Student: The target is an MPN domain-containing protein from Flavobacteriaceae: MKRIATFRDYLGELTVTYKRTEKFIKKIGSSQDAAEFMRPYFEQCMDHQEEFKVLHLNNSNQVVNIHHVSSGSDVGTVVDVKAVVRNILHINTKSAILIHNHPSGGTKFSQSDIDLTRKIKEACLLFDIVVLDSLIITRETYRSMADEGVI

The starting minibinder is: DSMYYLRGDLPEIIKSVADILREEFKEHGQSEEAAEKVISIIKNILEEFEGEPVAIEFKYTFPEGDTVTIKVQ

In silico complex, binder last:
Amino acid sequence: MKRIATFRDYLGELTVTYKRTEKFIKKIGSSQDAAEFMRPYFEQCMDHQEEFKVLHLNNSNQVVNIHHVSSGSDVGTVVDVKAVVRNILHINTKSAILIHNHPSGGTKFSQSDIDLTRKIKEACLLFDIVVLDSLIITRETYRSMADEGVI
Amino acid sequence: DSMYYLRGDLPEIIKSVADILREEFKEHGQSEEAAEKVISIIKNILEEFEGEPVAIEFKYTFPEGDTVTIKVQ
């Protein structure tokens, strides 16, 4: 059952929503696992807008966080690498997978996508945090940089 | 608008919420005192539900209409 409570502060409004869940720990064992797990989080933007998200994993490859970083047409040029790395460090993440969608349905990696991935991967590695993959998700399919040997 | 999904041990989740909200409130021109009040409310709620199979969504709407959403499971 979903419960809704609202707390008002003089500078804004906090809304709290509760939902009973079955307690499952999702492990990510492949690029396909990551794509299937993440696709629902792109449902509202899938055909309309590019979004960039980061999937955070612990040492057992269990999901510990999903960070929505940015929205826009060509997220590869608007992603703030500093914000991505800062959030990874704050969550105590051990490895990460980068994900974005292409509303057009195309799965081709741009040079901008590749450069961004390498930059984030290099930055995270300084803290012993592994960027495992970068995925493009569409409604029908996905592409993985790691599976294709691009990173 | 910003959205965060958090899982993990309660102390780590509380730290992450605090870090996120301090930065988001600063970026929206809000005082440190306002951020700490909201963080305290969220901390108390998270502690109340520790160990329970509940997904909790905290959505804070700033006066200008922008939002930050933190989902905890």

Tutor: All structures and outcomes here come from computed predictions of the interface, not from binding measurements.

Student: What does A55L+I56L+F58V do to the binder's second strand?

Tutor: Predicted binding is improved, and this mutant becomes the baseline. The starting design has no reliable placement on the target. Now L55 forms a backbone hydrogen bond with target K19 and rests against it, while L56 meets target Y18 and V58 meets target V16. This suggests edge-to-edge strand pairing supported by nonpolar side chains, though no single mutation can take the credit.

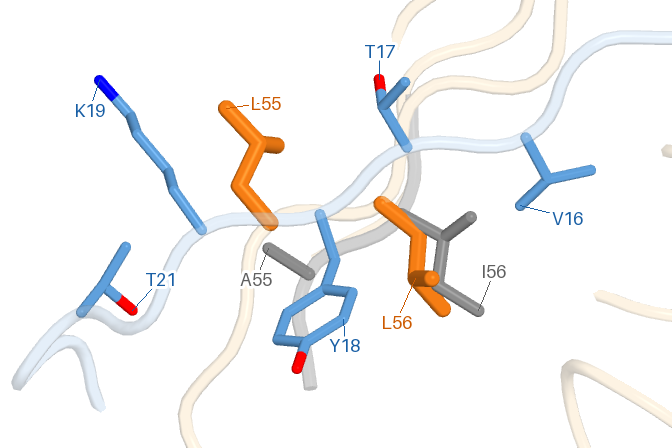
A55L and I56L beside target V16, Y18 and K19, with old side chains gray, new ones orange and target residues blue. Each close-up shows one of several predicted models, with close polar atoms joined by dashes; the discussion ignores those that don't recur across predictions.

Student: What about K15L, in the first helix?

Tutor: Predicted binding is essentially unchanged, so the baseline stays. The lysine only grazes target N92, and the leucine finds no lasting partner, so this position seems to contribute little.

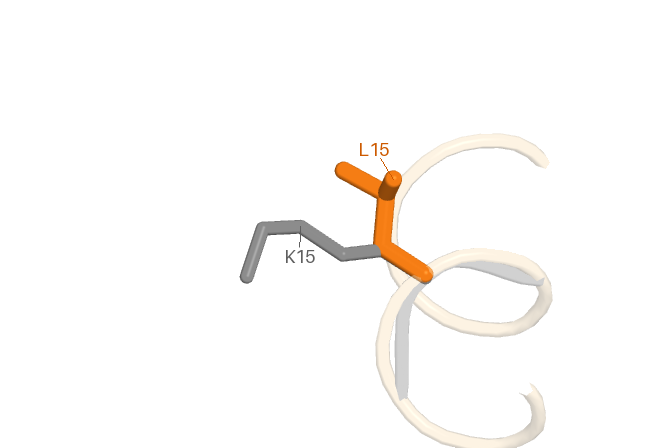
K15L, with the old binder overlaid on the new pose and no target residue near enough to draw.

Student: And E12K+P53D+V54P?

Tutor: The mutant is predicted to bind more weakly and loses its reliable placement. Binder E12 only brushed target N58, but loop residue P53 made a backbone hydrogen bond with target T21, and V54 lay against target Y18, K19 and R20. Proline lacks a backbone NH and could distort the start of the second strand, although any of these mutations may contribute.

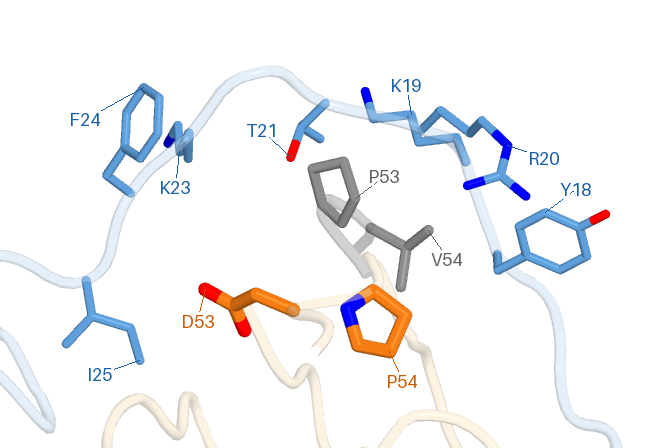
P53D and V54P overlaid on the earlier pose, near target Y18, K19, R20 and T21.

Student: How does E33D+L56M+E57K fare?

Tutor: It makes no real difference to predicted binding and is set aside. Binder position 33, in the second helix, has no stable contact either way. M56 leans on target V16 instead of Y18. K57 reaches target M1 and keeps the backbone bond to T17, which needs no particular side-chain charge.

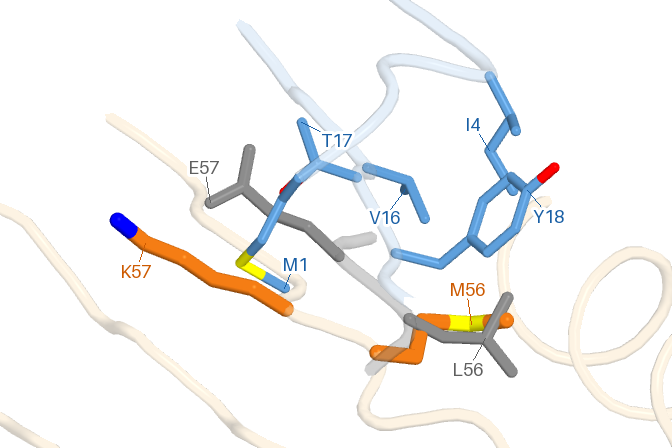
L56M and E57K near target M1, V16, T17 and Y18.

Student: What if L56I restores the original isoleucine?

Tutor: Predicted binding holds level, and the baseline keeps leucine. The isoleucine only skims target V16, T17 and Y18, so the leucine's firmer contact with Y18 appears dispensable.

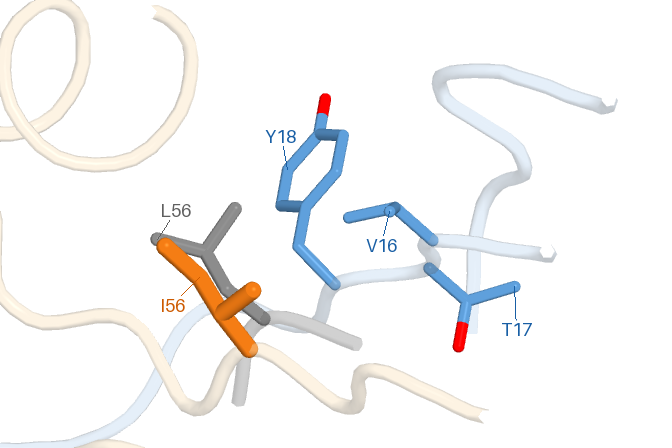
L56I alongside target V16, T17 and Y18.

Student: What does R7F do in the first strand?

Tutor: It is predicted to boost binding and is carried forward. The arginine already touched target V63 and V64 and made a backbone bond with V64. Phenylalanine keeps all that and adds target F24 and I66. An aromatic ring probably suits this nonpolar patch better than a charged group. Elsewhere, binder Q73 also settles against target F24.

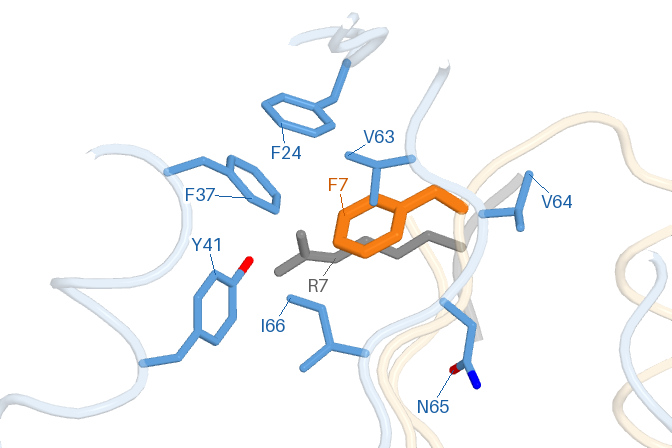
R7F among target F24, V63, V64 and I66.

Student: And Y4V, on the same strand?

Tutor: Predicted binding is about the same, so tyrosine stays. The tyrosine lies against target H67 and N87, while valine keeps only H67, and binder Y5 gains a backbone hydrogen bond to target N65. The large ring seems unnecessary here.

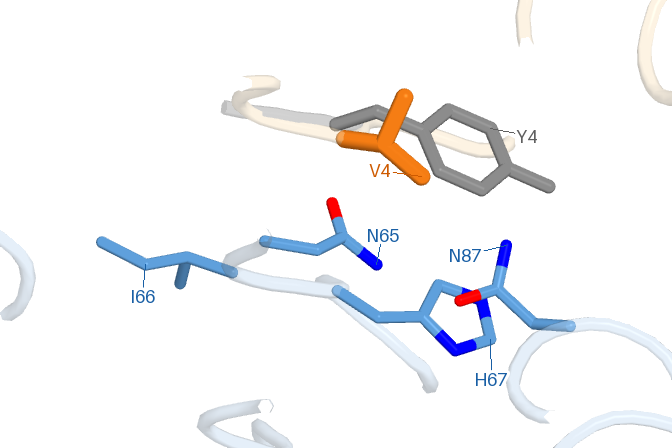
Y4V near target N65, H67 and N87.

Student: What happens with L6S+F7T+I20V?

Tutor: Predicted binding is reduced, and the model can no longer place the binder with confidence. L6 had rested on target N65, F7 on the nonpolar patch, and first-helix I20 on target I91. Every replacement is smaller and two are polar, so lost packing is a plausible cause, but the blame cannot be divided.

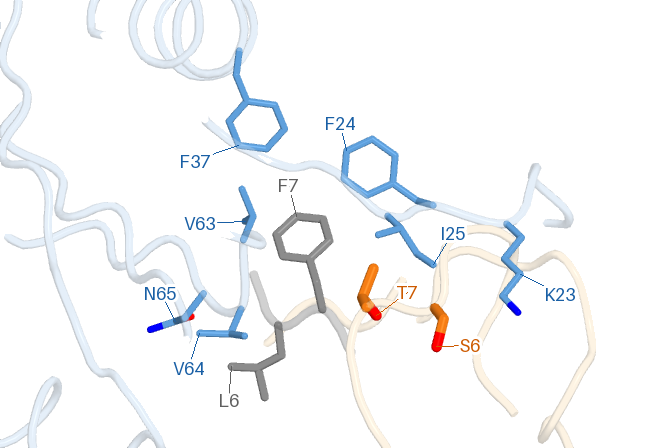
F7T and L6S overlaid on the earlier pose, near target F24, V63, V64 and N65.

Student: How about F7W+I45L+K59V?

Tutor: This combination is predicted to diminish binding, again leaving the pose uncertain. In the baseline, second-helix I45 contacts target I4 and V16, and K59 pairs its backbone with target T15. Tryptophan may be too bulky for the patch that binder F7 occupies, but the other mutations could equally matter.

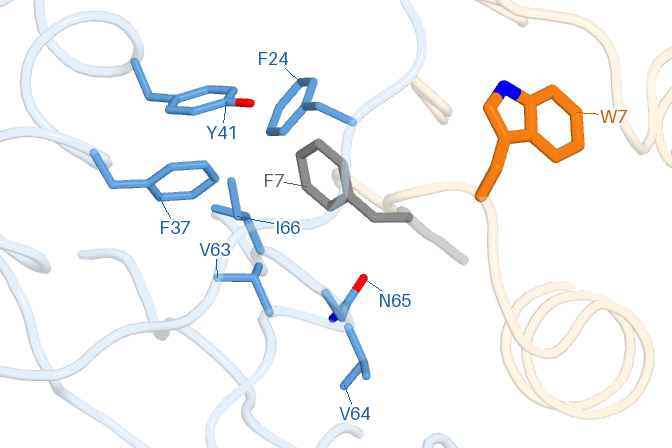
F7W beside target F24, V63, V64 and I66.

Student: What does Y4N do?

Tutor: Predicted binding is greatly improved, making this the new baseline. Where tyrosine lay against target H67 and N87, asparagine hydrogen-bonds to target N65 and N87 and nestles against N65. Binder Y5 gains a backbone bond to N65 while losing side-chain contact with target I66. Valine brought that backbone bond too, without benefit, so the likely advantage is asparagine's amide, which can both donate and accept hydrogen bonds.

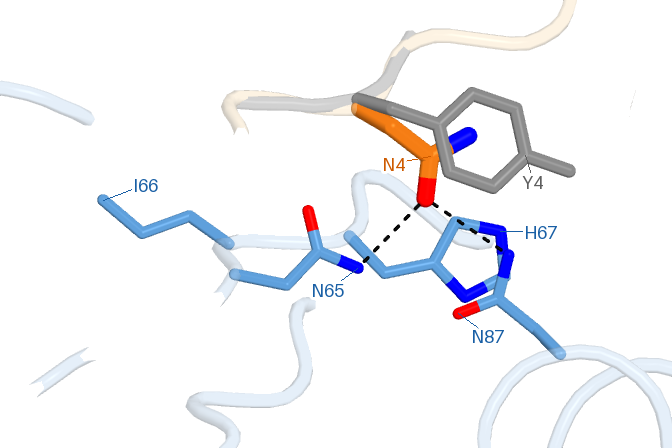
Y4N with target N65, H67 and N87.

Student: And V38M+I41V+V54G?

Tutor: The mutant is predicted to bind more weakly. In the second helix, M38 keeps target L14 and adds target F7, but V41 loses target F7 and hardly reaches L14. G54 only grazes target K19 and R20, where valine sat firmly. Salt bridges from binder E27 to target R86 and binder E52 to target R20 also vanish. Thinner packing and glycine's flexibility may outweigh the gains.

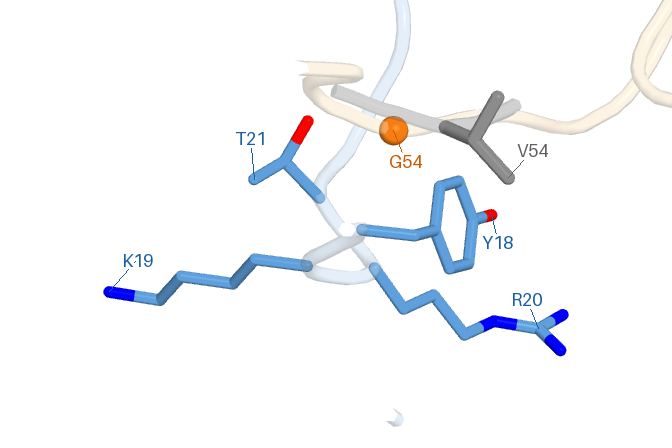
V54G next to target Y18, K19, R20 and T21.

Student: What does P53D do alone?

Tutor: Predicted binding is sharply reduced. Aspartate keeps the backbone bond with target T21 but loses proline's contact with target E22, and it may bring like charges together. Farther away, binder N4 loses its hydrogen bonds to target N65 and N87, and S2 replaces M3 as the binder's partner for target H68. Proline's rigidity may help position the binder, though the local contacts don't explain these distant shifts.

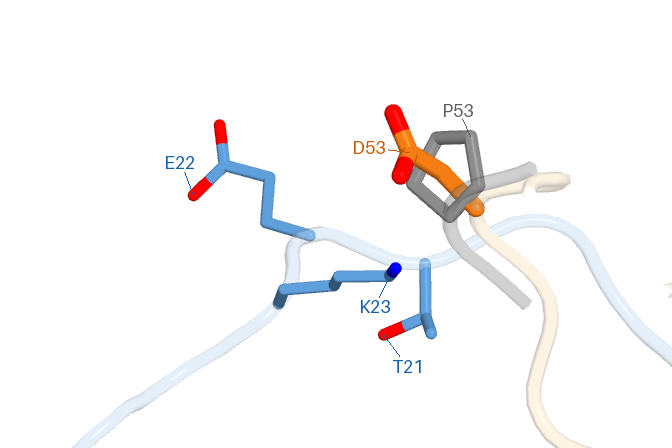
P53D near target T21, E22 and K23.

Student: How does N4Y+S40N+V58F compare with the baseline?

Tutor: It is predicted to bind much more weakly. Tyrosine hydrogen-bonds to target N87 but gives up N65. Binder position 40 stays clear of the target, and F58 touches target V16 as valine did. Since position 4 alone made a large difference earlier, losing the asparagine is the likeliest cause.

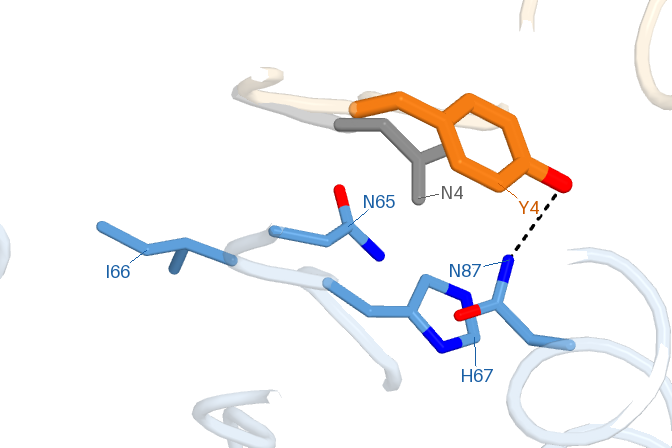
N4Y beside target N65, H67 and N87.

Student: What about L6I+E23I+E57K?

Tutor: Predicted binding is reduced. Binder I6 still meets target N65, and K57 retains its backbone bond with target T17. In the first helix, I23 touches target R86 and H90 but cannot form glutamate's salt bridge with R86. That loss is a reasonable suspect, although binder Y5 also loses its backbone bond to target N65, and I42 and I45 lose contacts with target L14 and I4.

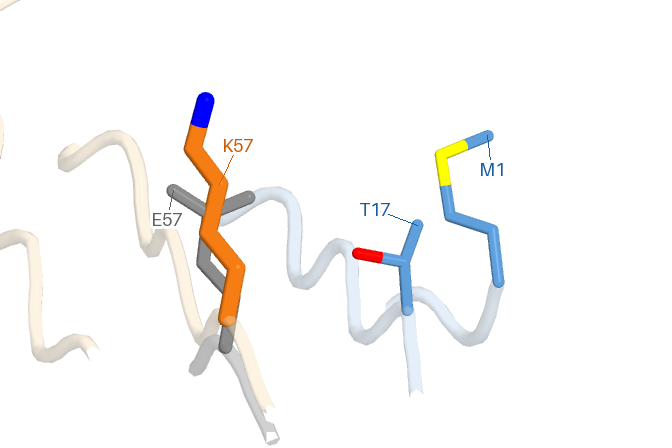
E57K near target M1 and T17.

Student: And M3I+I20T+A34V?

Tutor: Together they are predicted to diminish binding severely. Binder I3 loses methionine's backbone bond with target H68. T20 gives up light contacts with target N87, H90 and I91, while V34 only brushes target L11, as alanine did. Binder F7 also parts from target F24, and the salt bridge from binder E23 to target R86 breaks. The fit may have shifted broadly, with no single mutation clearly responsible.

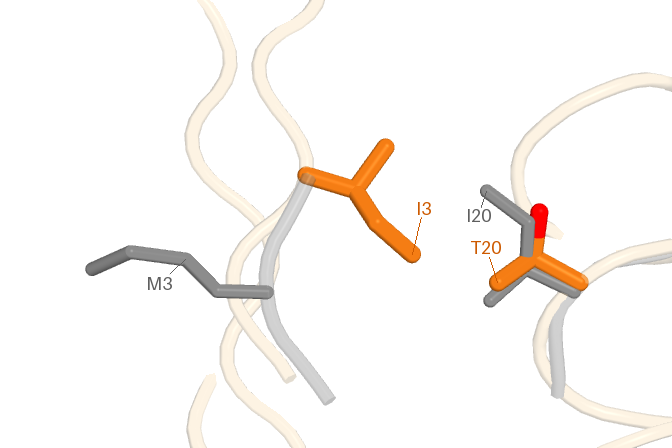
M3I and I20T, with the old binder overlaid on the new pose and no target residue close enough to show.

Student: What does P63Y do, in the loop after the second strand?

Tutor: Predicted binding is effectively unchanged, so proline stays. It rests against target L11 and G12, whereas Y63 forms a backbone bond with L11. Binder Y60 meanwhile loses its hydrogen bond to L11, so the changes may cancel.

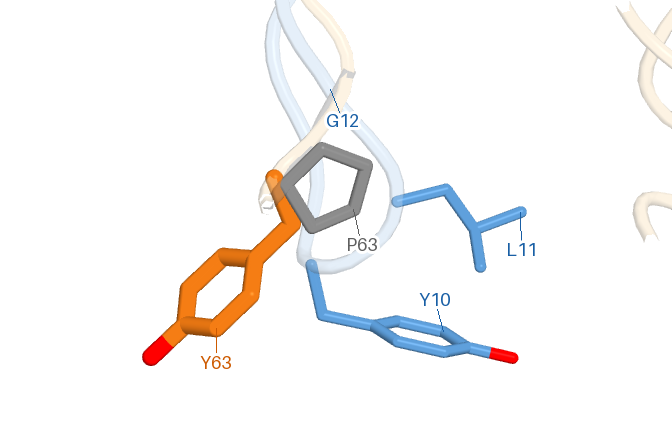
P63Y near target Y10, L11 and G12.

Student: Which design is best overall?

Tutor: The one carrying A55L+I56L+F58V, R7F and Y4N. It has a confidently modelled interface and is predicted to bind far more tightly than the start.

Its sequence is: DSMNYLFGDLPEIIKSVADILREEFKEHGQSEEAAEKVISIIKNILEEFEGEPVLLEVKYTFPEGDTVTIKVQ

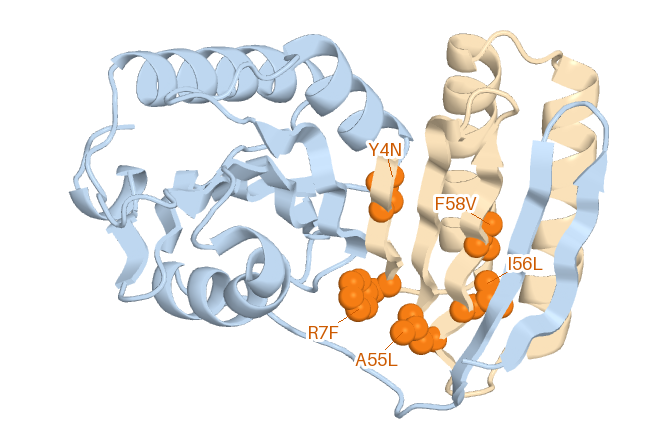
The final complex, with the target pale blue, the binder pale orange and side chains that differ from the start as orange spheres.

Student: So what does this target want from a binder?

Tutor: The predictions favor strand pairing along two target edges. Binder M3, Y5 and F7 pair with target H68, I66 and V64, while binder residues 53 to 61 run along target T21 to E13. The best-supported side chains are asparagine at binder position 4 for target N65 and N87, phenylalanine at 7 for the patch around target F24 and I66, and proline at 53.

With less direct evidence, they favor nonpolar side chains at binder positions 38, 41, 42, 45, 54 and 58, covering target I4, F7, L14, V16 and the stems of K19 and R20. They also favor glutamates at binder positions 23, 27 and 52, opposite target R86 and R20. Binder positions 15, 56 and 63 tolerate the replacements tried.

They disfavor aspartate at binder position 53 and, relative to asparagine, tyrosine or valine at 4. Judging only from combined mutations, it also seems best to avoid proline or glycine at 54, threonine or tryptophan at 7, losing the charge at 23, and changes that break the first strand's pairing with target H68.